# Designing a minibinder for a Neisseria MliC family protein

The target is an MliC family protein from Neisseria sp. 3986.

Target sequence: MKRNLCLTAAAVLVLAACGADQPQTRRLDLGQAAQGYPAETFRCENGATVRVSPAGEDHVRLSLGNAHTRLAAQRAASGNLYTAQQGLFGKPTEWHVKGGEAAFEYTSAAGAAVVTVCRSAD

Starting binder sequence: MSEEEFSEEEIVRAAFSLVIIGLYSEAAARREFRERGEGIDPFRVKRLIKEELREDYPNLSRRDRRRIARRVAERFRRHGYRVPDLYDD

Computed backbone of the complex, before any changes:
């Protein structure tokens, strides 16, 4: 006999509503939101393919293979510059796009510093 | 009209990446850049650093522009690029 102890102070808050019906939806919503935003594909001189999509007004989401990160807009006199101190693989990542071309700086999974240029494929 | 002031660090970071883009945009530099920076003509790096700072930061004093340009060149050298002295004097 289990009354809805979700509502007792203890750990529970609501909850009929926080039952199994909801948690999976929230996790799927994160994945669906990431899939739902349009992305632009860039091909880079080092052979990488990068996908970039808006992630709010002052951020982009950048994907390199299975790795991804959010980068924050920084002010720049020209082009659009986005950075994160803990970006791809937890290391500093920079993306500076102008005119369909972008400078891309990151540290690879193996720890190598990479600076390359990418061009929009779309 | 008053201009936005960028810190020196902001200028060095942004100028470095825009010079990288400029190197790619030139046909000969494109081939050199595909070799991960090896064989990039050092005089093109020097020229593009000076051009970027004149174009995007025209109100820097001559002293500040030269100091910032040297910092951009130093960042290129830390990434393995050869860059000649920017100023003969």
């Amino acid at each position: 006999m289990k009354r809805n102890l979700c509502l007792t102070a203890a750990a529970v808050l609501v909850l009929a509503a926080c039952g199994a019906d909801q948690p999976q939806t929230r996790r799927l919503d994160l994945g669906q939101a990431a899939q739902g935003y349009p992305a632009e594909t860039f091909r880079c001189e080092n052979g990488a393919t990068v996908r970039v999509s808006p992630a709010g007004e002052d951020h982009v989401r950048l994907s390199l293979g299975n790795a991804h990160t959010r980068l924050a807009a920084q002010r720049a006199a020209s082009g659009n510059l986005y950075t994160a101190q803990q970006g791809l693989f937890g290391k500093p990542t920079e993306w500076h796009v102008k005119g369909g071309e972008a400078a891309f700086e990151y540290t690879s999974a193996a720890g190598a510093a990479v600076v390359t240029v990418c061009r929009s494929a779309d | 009209m008053s201009e936005e002031e960028f810190s020196e660090e902001e200028i060095v970071r942004a100028a470095f990446s825009l010079v990288i883009i400029g190197l790619y945009s030139e046909a000969a530099a494109r081939r050199e850049f595909r070799e991960r920076g090896e064989g990039i003509d050092p005089f093109r790096v020097k020229r593009l650093i000076k051009e970027e700072l004149r174009e995007d930061y025209p109100n820097l004093s001559r002293r500040d522009r030269r100091r910032i340009a040297r910092r951009v060149a130093e960042r290129f050298r830390r990434h393995g690029y050869r860059v000649p002295d920017l100023y003969d004097d």

All structures and binding outcomes here are computed predictions, not measurements.

## Trial 1: F6Y

What happens when the binder's Phe6, a loop residue lying against the target's Arg75, Ala76 and Ala77, becomes tyrosine? The variant scores about level with the starting design, which remains the reference. Tyr6 covers the same three residues, so the ring probably does the work while the hydroxyl adds little.

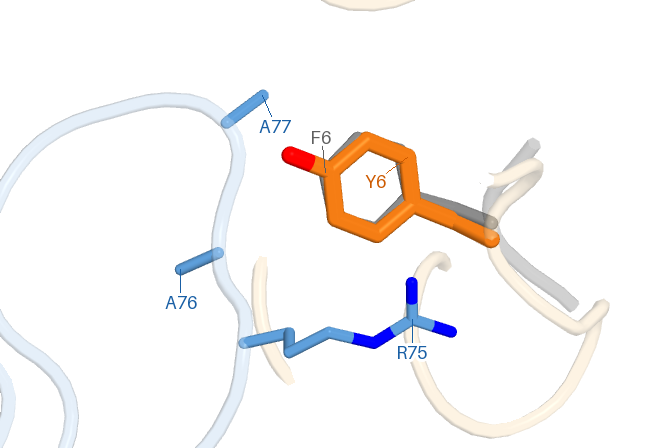
F6Y beside target Arg75, Ala76 and Ala77, with the old side chain in gray, the new one in orange and target residues in blue. These views use one predicted model apiece and draw its polar contacts as dashes; the description keeps to bonds found in a majority of the models.

## Trial 2: R34K

Can lysine stand in for Arg34, which sits in the binder's helix 2 and only grazes target Glu45? Predicted affinity is essentially unchanged, and the reference stays. Lys34 makes no lasting contact with the target. The mutation preserves the positive charge, and there was apparently little interaction to lose.

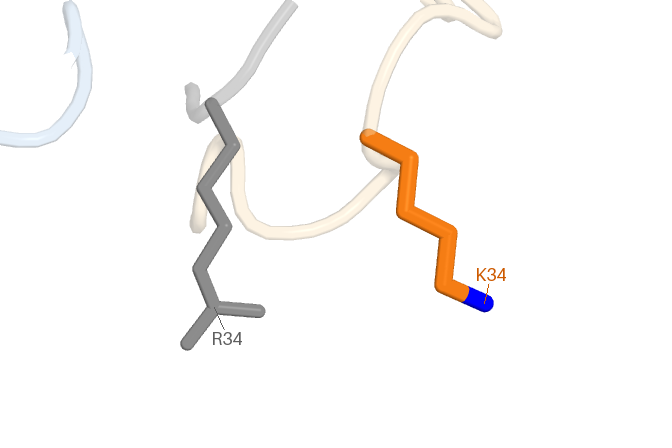
R34K, with the old binder overlaid on the new pose and no target residue near enough to draw.

## Trial 3: S7T, Y24W and F33L

How does the binder respond to changing Ser7, Tyr24 and Phe33 together? Tyr24 in helix 1 rests on target Glu45 and Val117, while loop residue Ser7 brushes target Arg75 and Phe33 in helix 2 brushes Val117.

The combination is expected to reduce affinity and is dropped. Trp24 keeps both contacts and adds a backbone hydrogen bond with target Arg119. Thr7 still skims Arg75, and Leu33 loses touch with the target. The bulkier ring or the lost Phe33 contact could be responsible, but this trial cannot separate them.

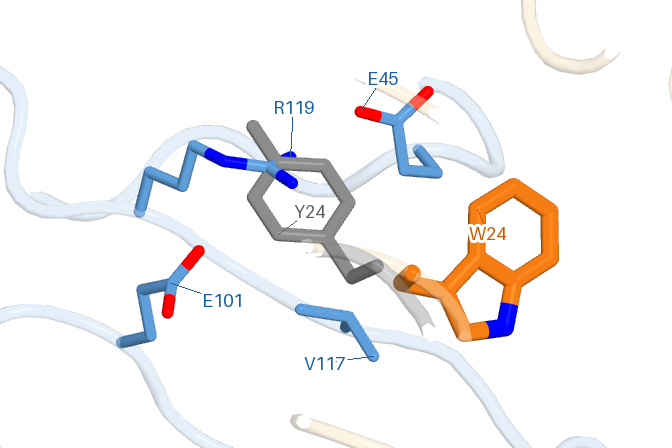
Y24W with target Glu45, Glu101, Val117 and Arg119.

## Trial 4: F6Q, F16Q and D56L

What if two binder phenylalanines become glutamine and an aspartate becomes leucine? Phe6 covers the target's Arg75 to Ala77 loop, Phe16 in helix 1 meets target Val115, and Asp56 in helix 3 lies against Ala77.

This variant is a far poorer predicted binder and is set aside. It has no reliable bound position from which to read contacts. Trading two rings for polar amides plausibly removes useful nonpolar surface, though no single mutation can be blamed.

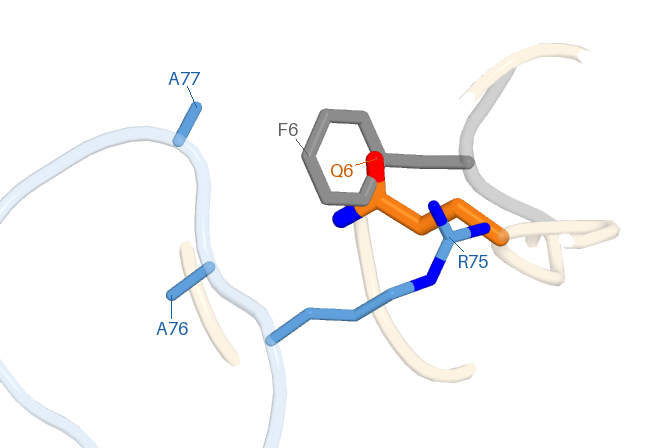
F6Q overlaid on the reference pose, with target Arg75, Ala76 and Ala77.

## Trial 5: I21S

Can serine replace the binder's Ile21, which reaches from helix 1 onto the target strand residues Glu101, Ala102 and Ala103? The mutation is predicted to destabilize the complex severely, so Ile21 stays. The calculation no longer places the binder with confidence. Alanines leave room for a partner's branched, nonpolar side chain, and a small polar serine probably cannot fill that space.

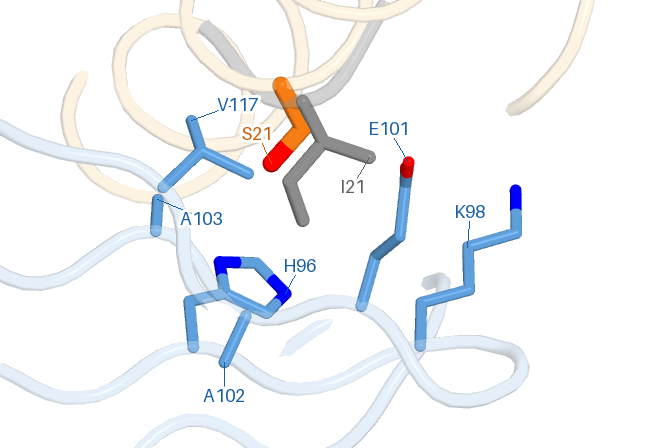
I21S with target His96, Lys98, Glu101, Ala102, Ala103 and Val117.

## Trial 6: E10S

What does serine do in place of Glu10, the helix 1 residue that forms a salt bridge with target Arg75? The calculation shows no real preference, and the reference is kept. Ser10 has no persistent contact, and the backbone hydrogen bond from binder Glu5 to Arg75 also disappears. These links seem to contribute little, perhaps because water competes well for such polar groups.

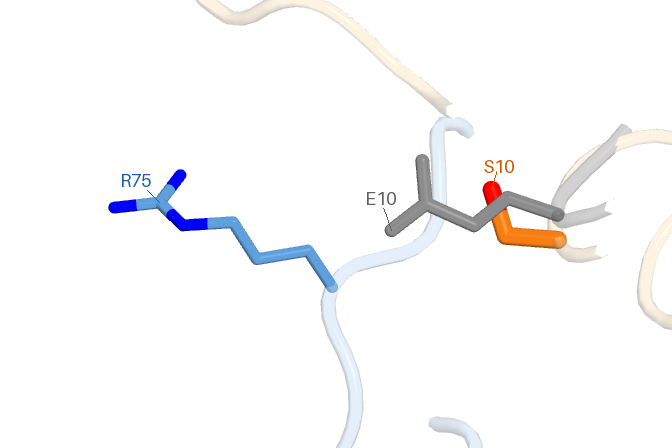
E10S beside target Arg75.

## Trial 7: A14H

How does histidine fare at Ala14, a helix 1 position in light contact with target Ala76, Leu81 and His96? It scores below the reference and is not retained. His14 settles against Leu81, but three other binder residues give something up: Arg13 leaves Leu81, Ser17 loses its hydrogen bond to His96, and Leu18 leaves target Ser78. The larger side chain seems to gain its contact by displacing its neighbors.

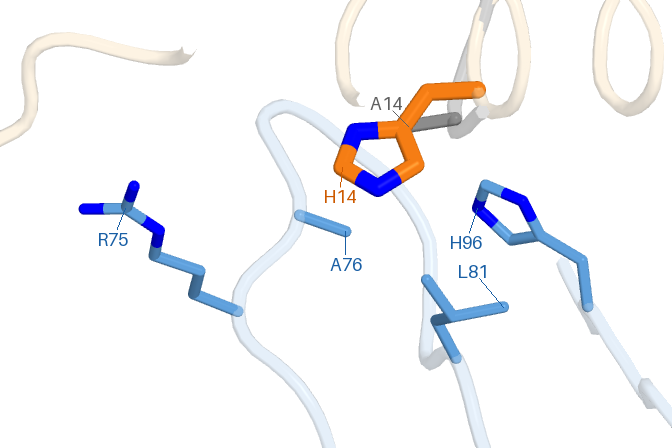
A14H with target Arg75, Ala76, Leu81 and His96.

## Trial 8: F16L

Does leucine serve where the binder's Phe16 rests on target Val115? The mutation is strongly disfavored by the calculation, and Phe16 remains. Leu16 no longer sits on Val115 and merely grazes target Glu105. Binder Arg13 loses its contact with Leu81, Ser17 its hydrogen bond to His96, and the binder's own Arg75 its salt bridge to Glu94.

Being hydrophobic is apparently not enough here. The broad ring may seat the helix so that the surrounding contacts can form.

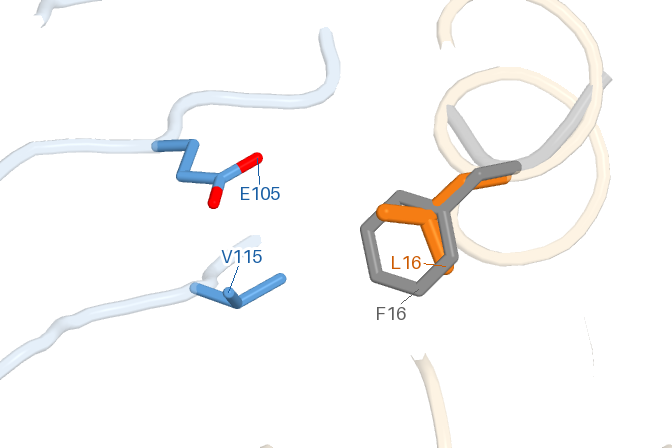
F16L with target Glu105 and Val115.

## Trial 9: A29G

What follows from placing glycine at Ala29, a binder loop residue with no regular target contact? The mutation is expected to enhance affinity, and this variant becomes the reference. Gly29 does not engage the target either, so contacts do not explain the gain. Glycine allows backbone angles that other residues resist, which might ease the turn between helices 1 and 2.

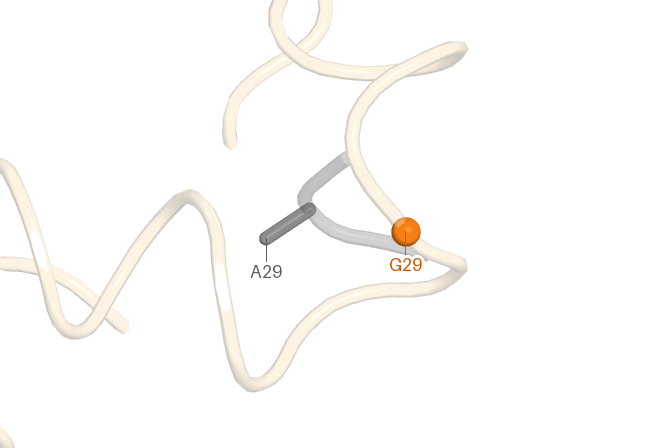
A29G, with the old binder overlaid on the new pose and no target residue within drawing range.

## Trial 10: A14K

What about lysine at the binder's Ala14, which lightly touches target Ala76, Leu81 and His96? The variant scores far below the reference and is discarded. Lys14 lies against Ala76 and Leu81 and hydrogen-bonds to the backbone of target Arg75. Meanwhile, binder Glu5 and Glu10 lose their links to Arg75, and Phe6 comes off Ala77.

Trial 6 lost the same two Arg75 links without a predicted penalty, so they are unlikely to be the whole cause. Crowding would fit both lysine and histidine at this position.

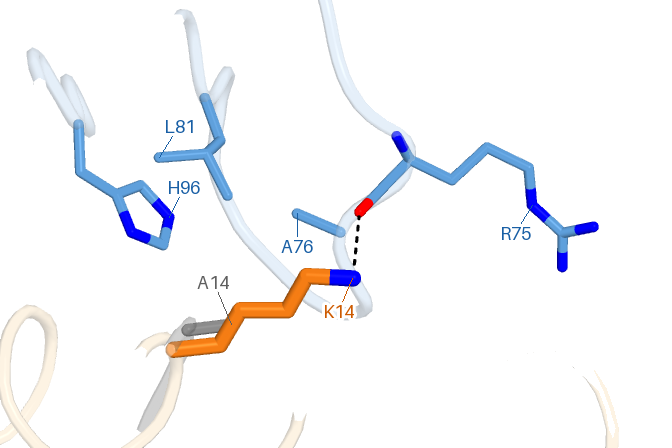
A14K with target Arg75, Ala76, Leu81 and His96.

## Trial 11: I20G

What is the effect of glycine at Ile20, where helix 1 meets target Ala103 and Val115? The result is a poorer predicted binder, so the reference holds. Gly20 makes only glancing contact with target Val117. Binder Tyr24 gains a contact with Arg119, but Arg13 leaves Leu81, and the helix 4 residues Arg75 and His79 lose polar links to target Glu94 and Glu105, respectively. Glycine probably leaves a gap over the nonpolar strands and may also loosen the helix.

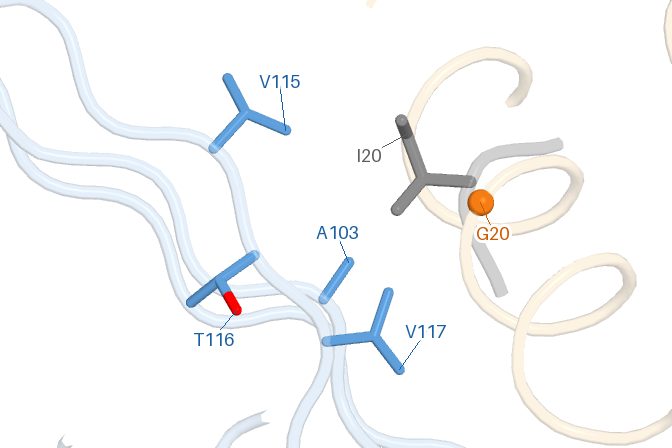
I20G with target Ala103, Val115, Thr116 and Val117.

## Trial 12: F6Y, I20L and S25R

How do mutations at Phe6, Ile20 and Ser25 act together? Phe6 covers target Arg75 to Ala77, while in helix 1 Ile20 contacts Ala103 and Val115 and Ser25 hydrogen-bonds to Glu101.

The set is predicted to stabilize the complex, and all three mutations join A29G in the new reference. Tyr6 keeps the loop contacts, and Leu20 spans target Val115 and Val117. Arg25 forms a salt bridge with Glu101 and a hydrogen bond to the backbone of target Lys98, a reach that suits its long, positive side chain. F6Y alone made little difference earlier, so the gain probably comes from position 20, position 25 or both.

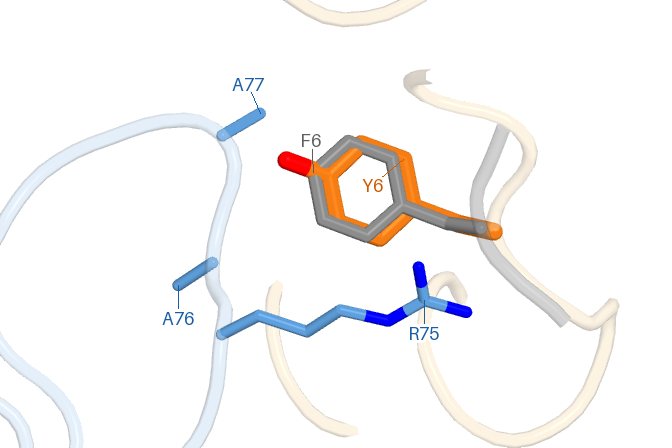
F6Y with target Arg75, Ala76 and Ala77.

## Trial 13: M1V, E5L and L18F

What happens when Met1, Glu5 and Leu18 all change? In the binder's opening loop, Met1 has no stable contact and Glu5 makes a backbone hydrogen bond with target Arg75. Leu18 in helix 1 nestles against target Ser78, His96 and Lys98.

The calculation disfavors this variant, leaving the reference in place. Val1 stays clear of the target, Leu5 preserves the backbone bond, and Phe18 adds target Gly79 to its contacts. Binder Arg13 gains a hydrogen bond to Gln74, but several helix 1 contacts are rearranged, including the loss of Ile21 against Ala103. The helix may have shifted, though three simultaneous changes leave the cause open.

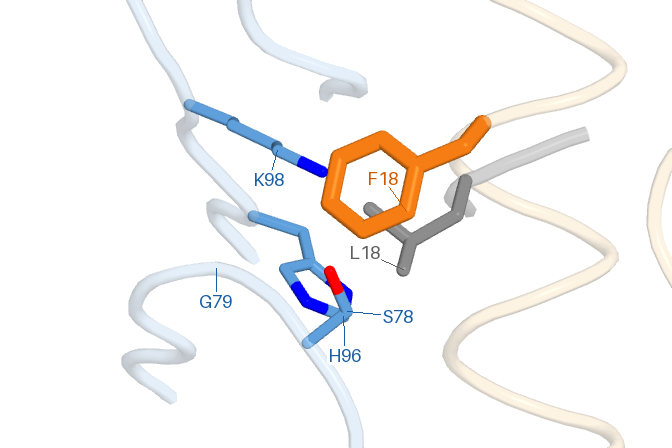
L18F with target Ser78, Gly79, His96 and Lys98.

## Trial 14: L18F

What does phenylalanine do on its own at the binder's Leu18, beside target Ser78, His96 and Lys98? It too is expected to reduce affinity, and Leu18 is kept. Phe18 again reaches Gly79, while binder Ser17 gains a hydrogen bond to His96 and Ile21 meets Val117. However, Arg13 stops packing against Glu94, Ile21 against Ala103, and Tyr24 against Glu101.

These same losses appeared in trial 13, so L18F could account for that outcome by itself. The ring probably nudges helix 1 out of its preferred seat.

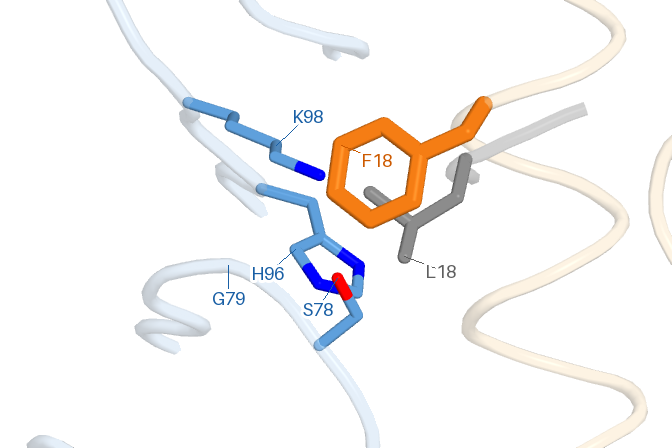
L18F as a single mutation, with target Ser78, Gly79, His96 and Lys98.

## Trial 15: Y6W

How does tryptophan compare with the binder's Tyr6 on target Arg75, Ala76 and Ala77? The two score about the same, and the reference retains tyrosine. Trp6 contacts the same three residues. This loop surface seems open enough to accept any of the three rings tried, without rewarding extra size.

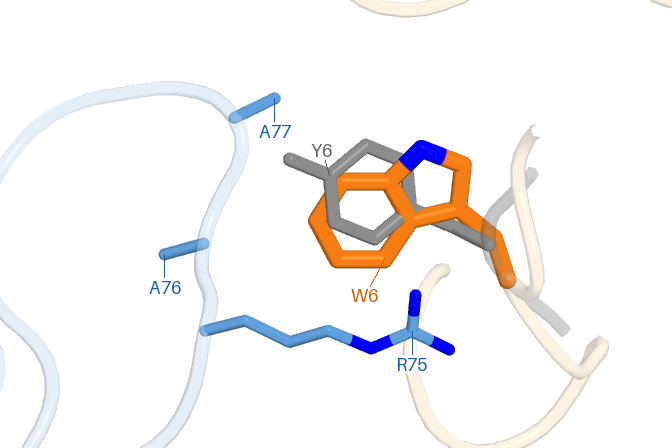
Y6W with target Arg75, Ala76 and Ala77.

## Trial 16: S7A, E10L and S17A

What if three polar binder residues become nonpolar? Ser7 brushes target Arg75, Glu10 forms a salt bridge with it, and Ser17 in helix 1 lies against target His96.

The variant scores below the reference and is not carried forward. Ala7 loses contact, Leu10 leans on Arg75, and Ala17 remains on His96. Binder Ala14 gains contacts with Ala77 and Ser78, and Ile21 with Val117, but Tyr6 leaves Ala76 and Ala77 and Glu5 loses its backbone bond. The salt bridge was dispensable in trial 6, so the displaced Tyr6 is a likelier explanation, though which mutation moves it is unknown.

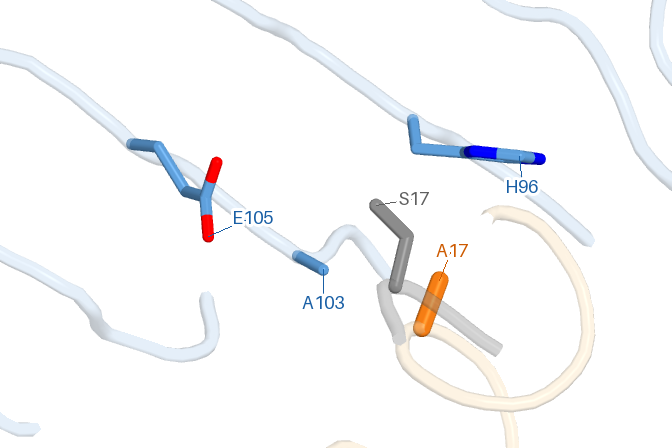
S17A with target His96, Ala103 and Glu105.

## Trial 17: R36N, D56P and R75M

What comes of replacing three charged binder residues outside helix 1? Loop residue Arg36 skims target Ala113, Asp56 in helix 3 rests on Ala77, and Arg75 in helix 4 forms a salt bridge with target Glu105.

The mutations are predicted to destabilize the complex, so none is adopted. All three new residues lack a sustained target contact. In helix 1, Ala14 gains Ala77 and Ser17 bonds to His96, but Arg13, Leu18 and Ile21 lose packing against Glu94, His96 and Ala103, respectively. Methionine cannot pair with a negative charge and proline can distort a helix, so either might contribute.

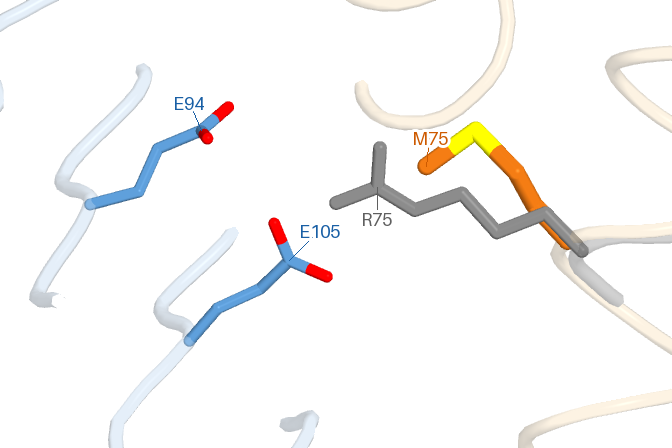
R75M in the binder, with target Glu94 and Glu105.

## Trial 18: F16I, F33L and R36K

What happens when Phe16 and Phe33 become branched residues and Arg36 becomes lysine? In the reference, binder Phe16 rests on target Val115, Phe33 now lies against Glu45 and Val117, and Arg36 only grazes Ala113.

Predicted affinity falls sharply, and the reference is unchanged. No dependable bound arrangement emerges. Losing the Phe16 ring is a plausible cause given trial 8, but F33L also appeared in the disfavored trial 3, and these mutations are not tested separately.

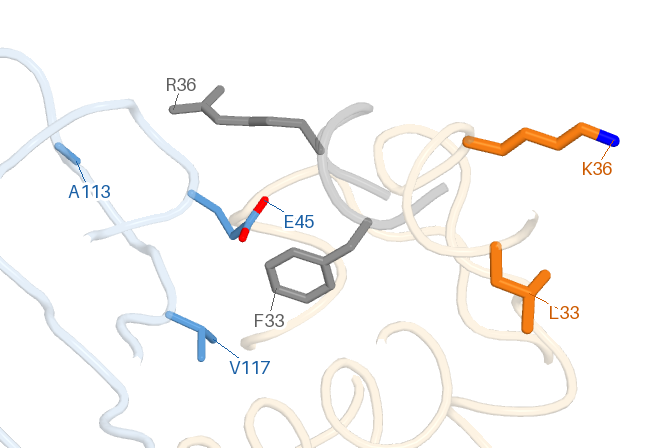
F33L and R36K overlaid on the reference pose, with target Glu45, Ala113 and Val117.

## Trial 19: E5W, Y6V and Y24K

How does the binder fare with new residues at Glu5, Tyr6 and Tyr24? Glu5 makes a backbone hydrogen bond with target Arg75, and Tyr6 covers Arg75 to Ala77. Tyr24 contacts target Glu45, Glu101 and Val117 and hydrogen-bonds to Arg119.

The variant is heavily disfavored by the calculation and is dropped. Its position on the target is too uncertain to assign contacts. Lysine might seem suited to the two glutamates, but it lacks a flat ring and would bring positive charge near Arg119. Valine likewise offers less surface than Tyr6. Each mutation's share remains unresolved.

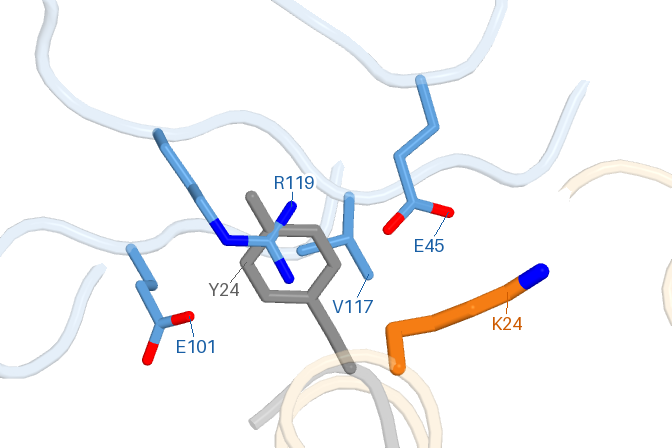
Y24K with target Glu45, Glu101, Val117 and Arg119.

## The resulting design

The best design is the reference from trial 12, carrying F6Y, I20L, S25R and A29G. It is a far better predicted binder than the starting design, and its interface is modelled with confidence.

Final binder sequence: MSEEEYSEEEIVRAAFSLVLIGLYREAAGRREFRERGEGIDPFRVKRLIKEELREDYPNLSRRDRRRIARRVAERFRRHGYRVPDLYDD

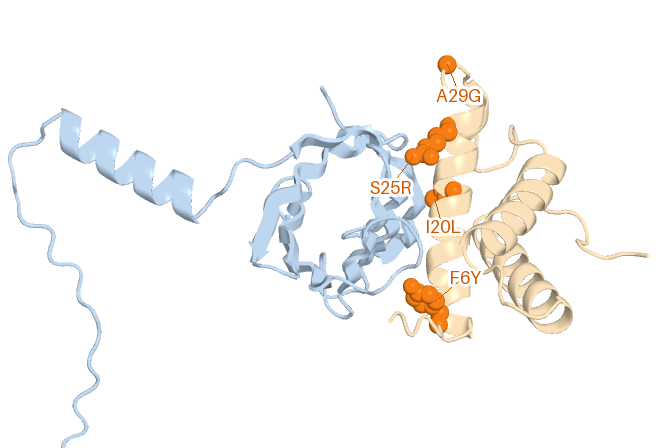
The whole final complex, with the target in pale blue, the binder in pale orange and side chains that differ from the start as orange spheres.

## What this target wants from a binder

The predictions favor a binder whose helix 1 lays well-fitted nonpolar side chains across the target's strands. The clearest preferences are for phenylalanine at binder position 16, over target Val115, and isoleucine at 21, over Glu101 to Ala103. Position 20 suits leucine or isoleucine near Val115, position 18 favors leucine over phenylalanine, and position 14 does best as a small alanine.

Around this core, the favored design has an aromatic ring at binder position 6, where phenylalanine, tyrosine and tryptophan perform alike, and glycine in the loop at 29. It also pairs binder Arg25 with target Glu101 and binder Arg75 with Glu105, and sets Tyr24 and Phe33 against Glu45 and Val117. These four residues are worth keeping, although they were only changed in combinations. The salt bridge from binder Glu10 appears optional.

The predictions argue against shrinking binder positions 16, 20 or 21, and against adding bulk at 14 or 18, where a new contact repeatedly comes at the cost of existing ones.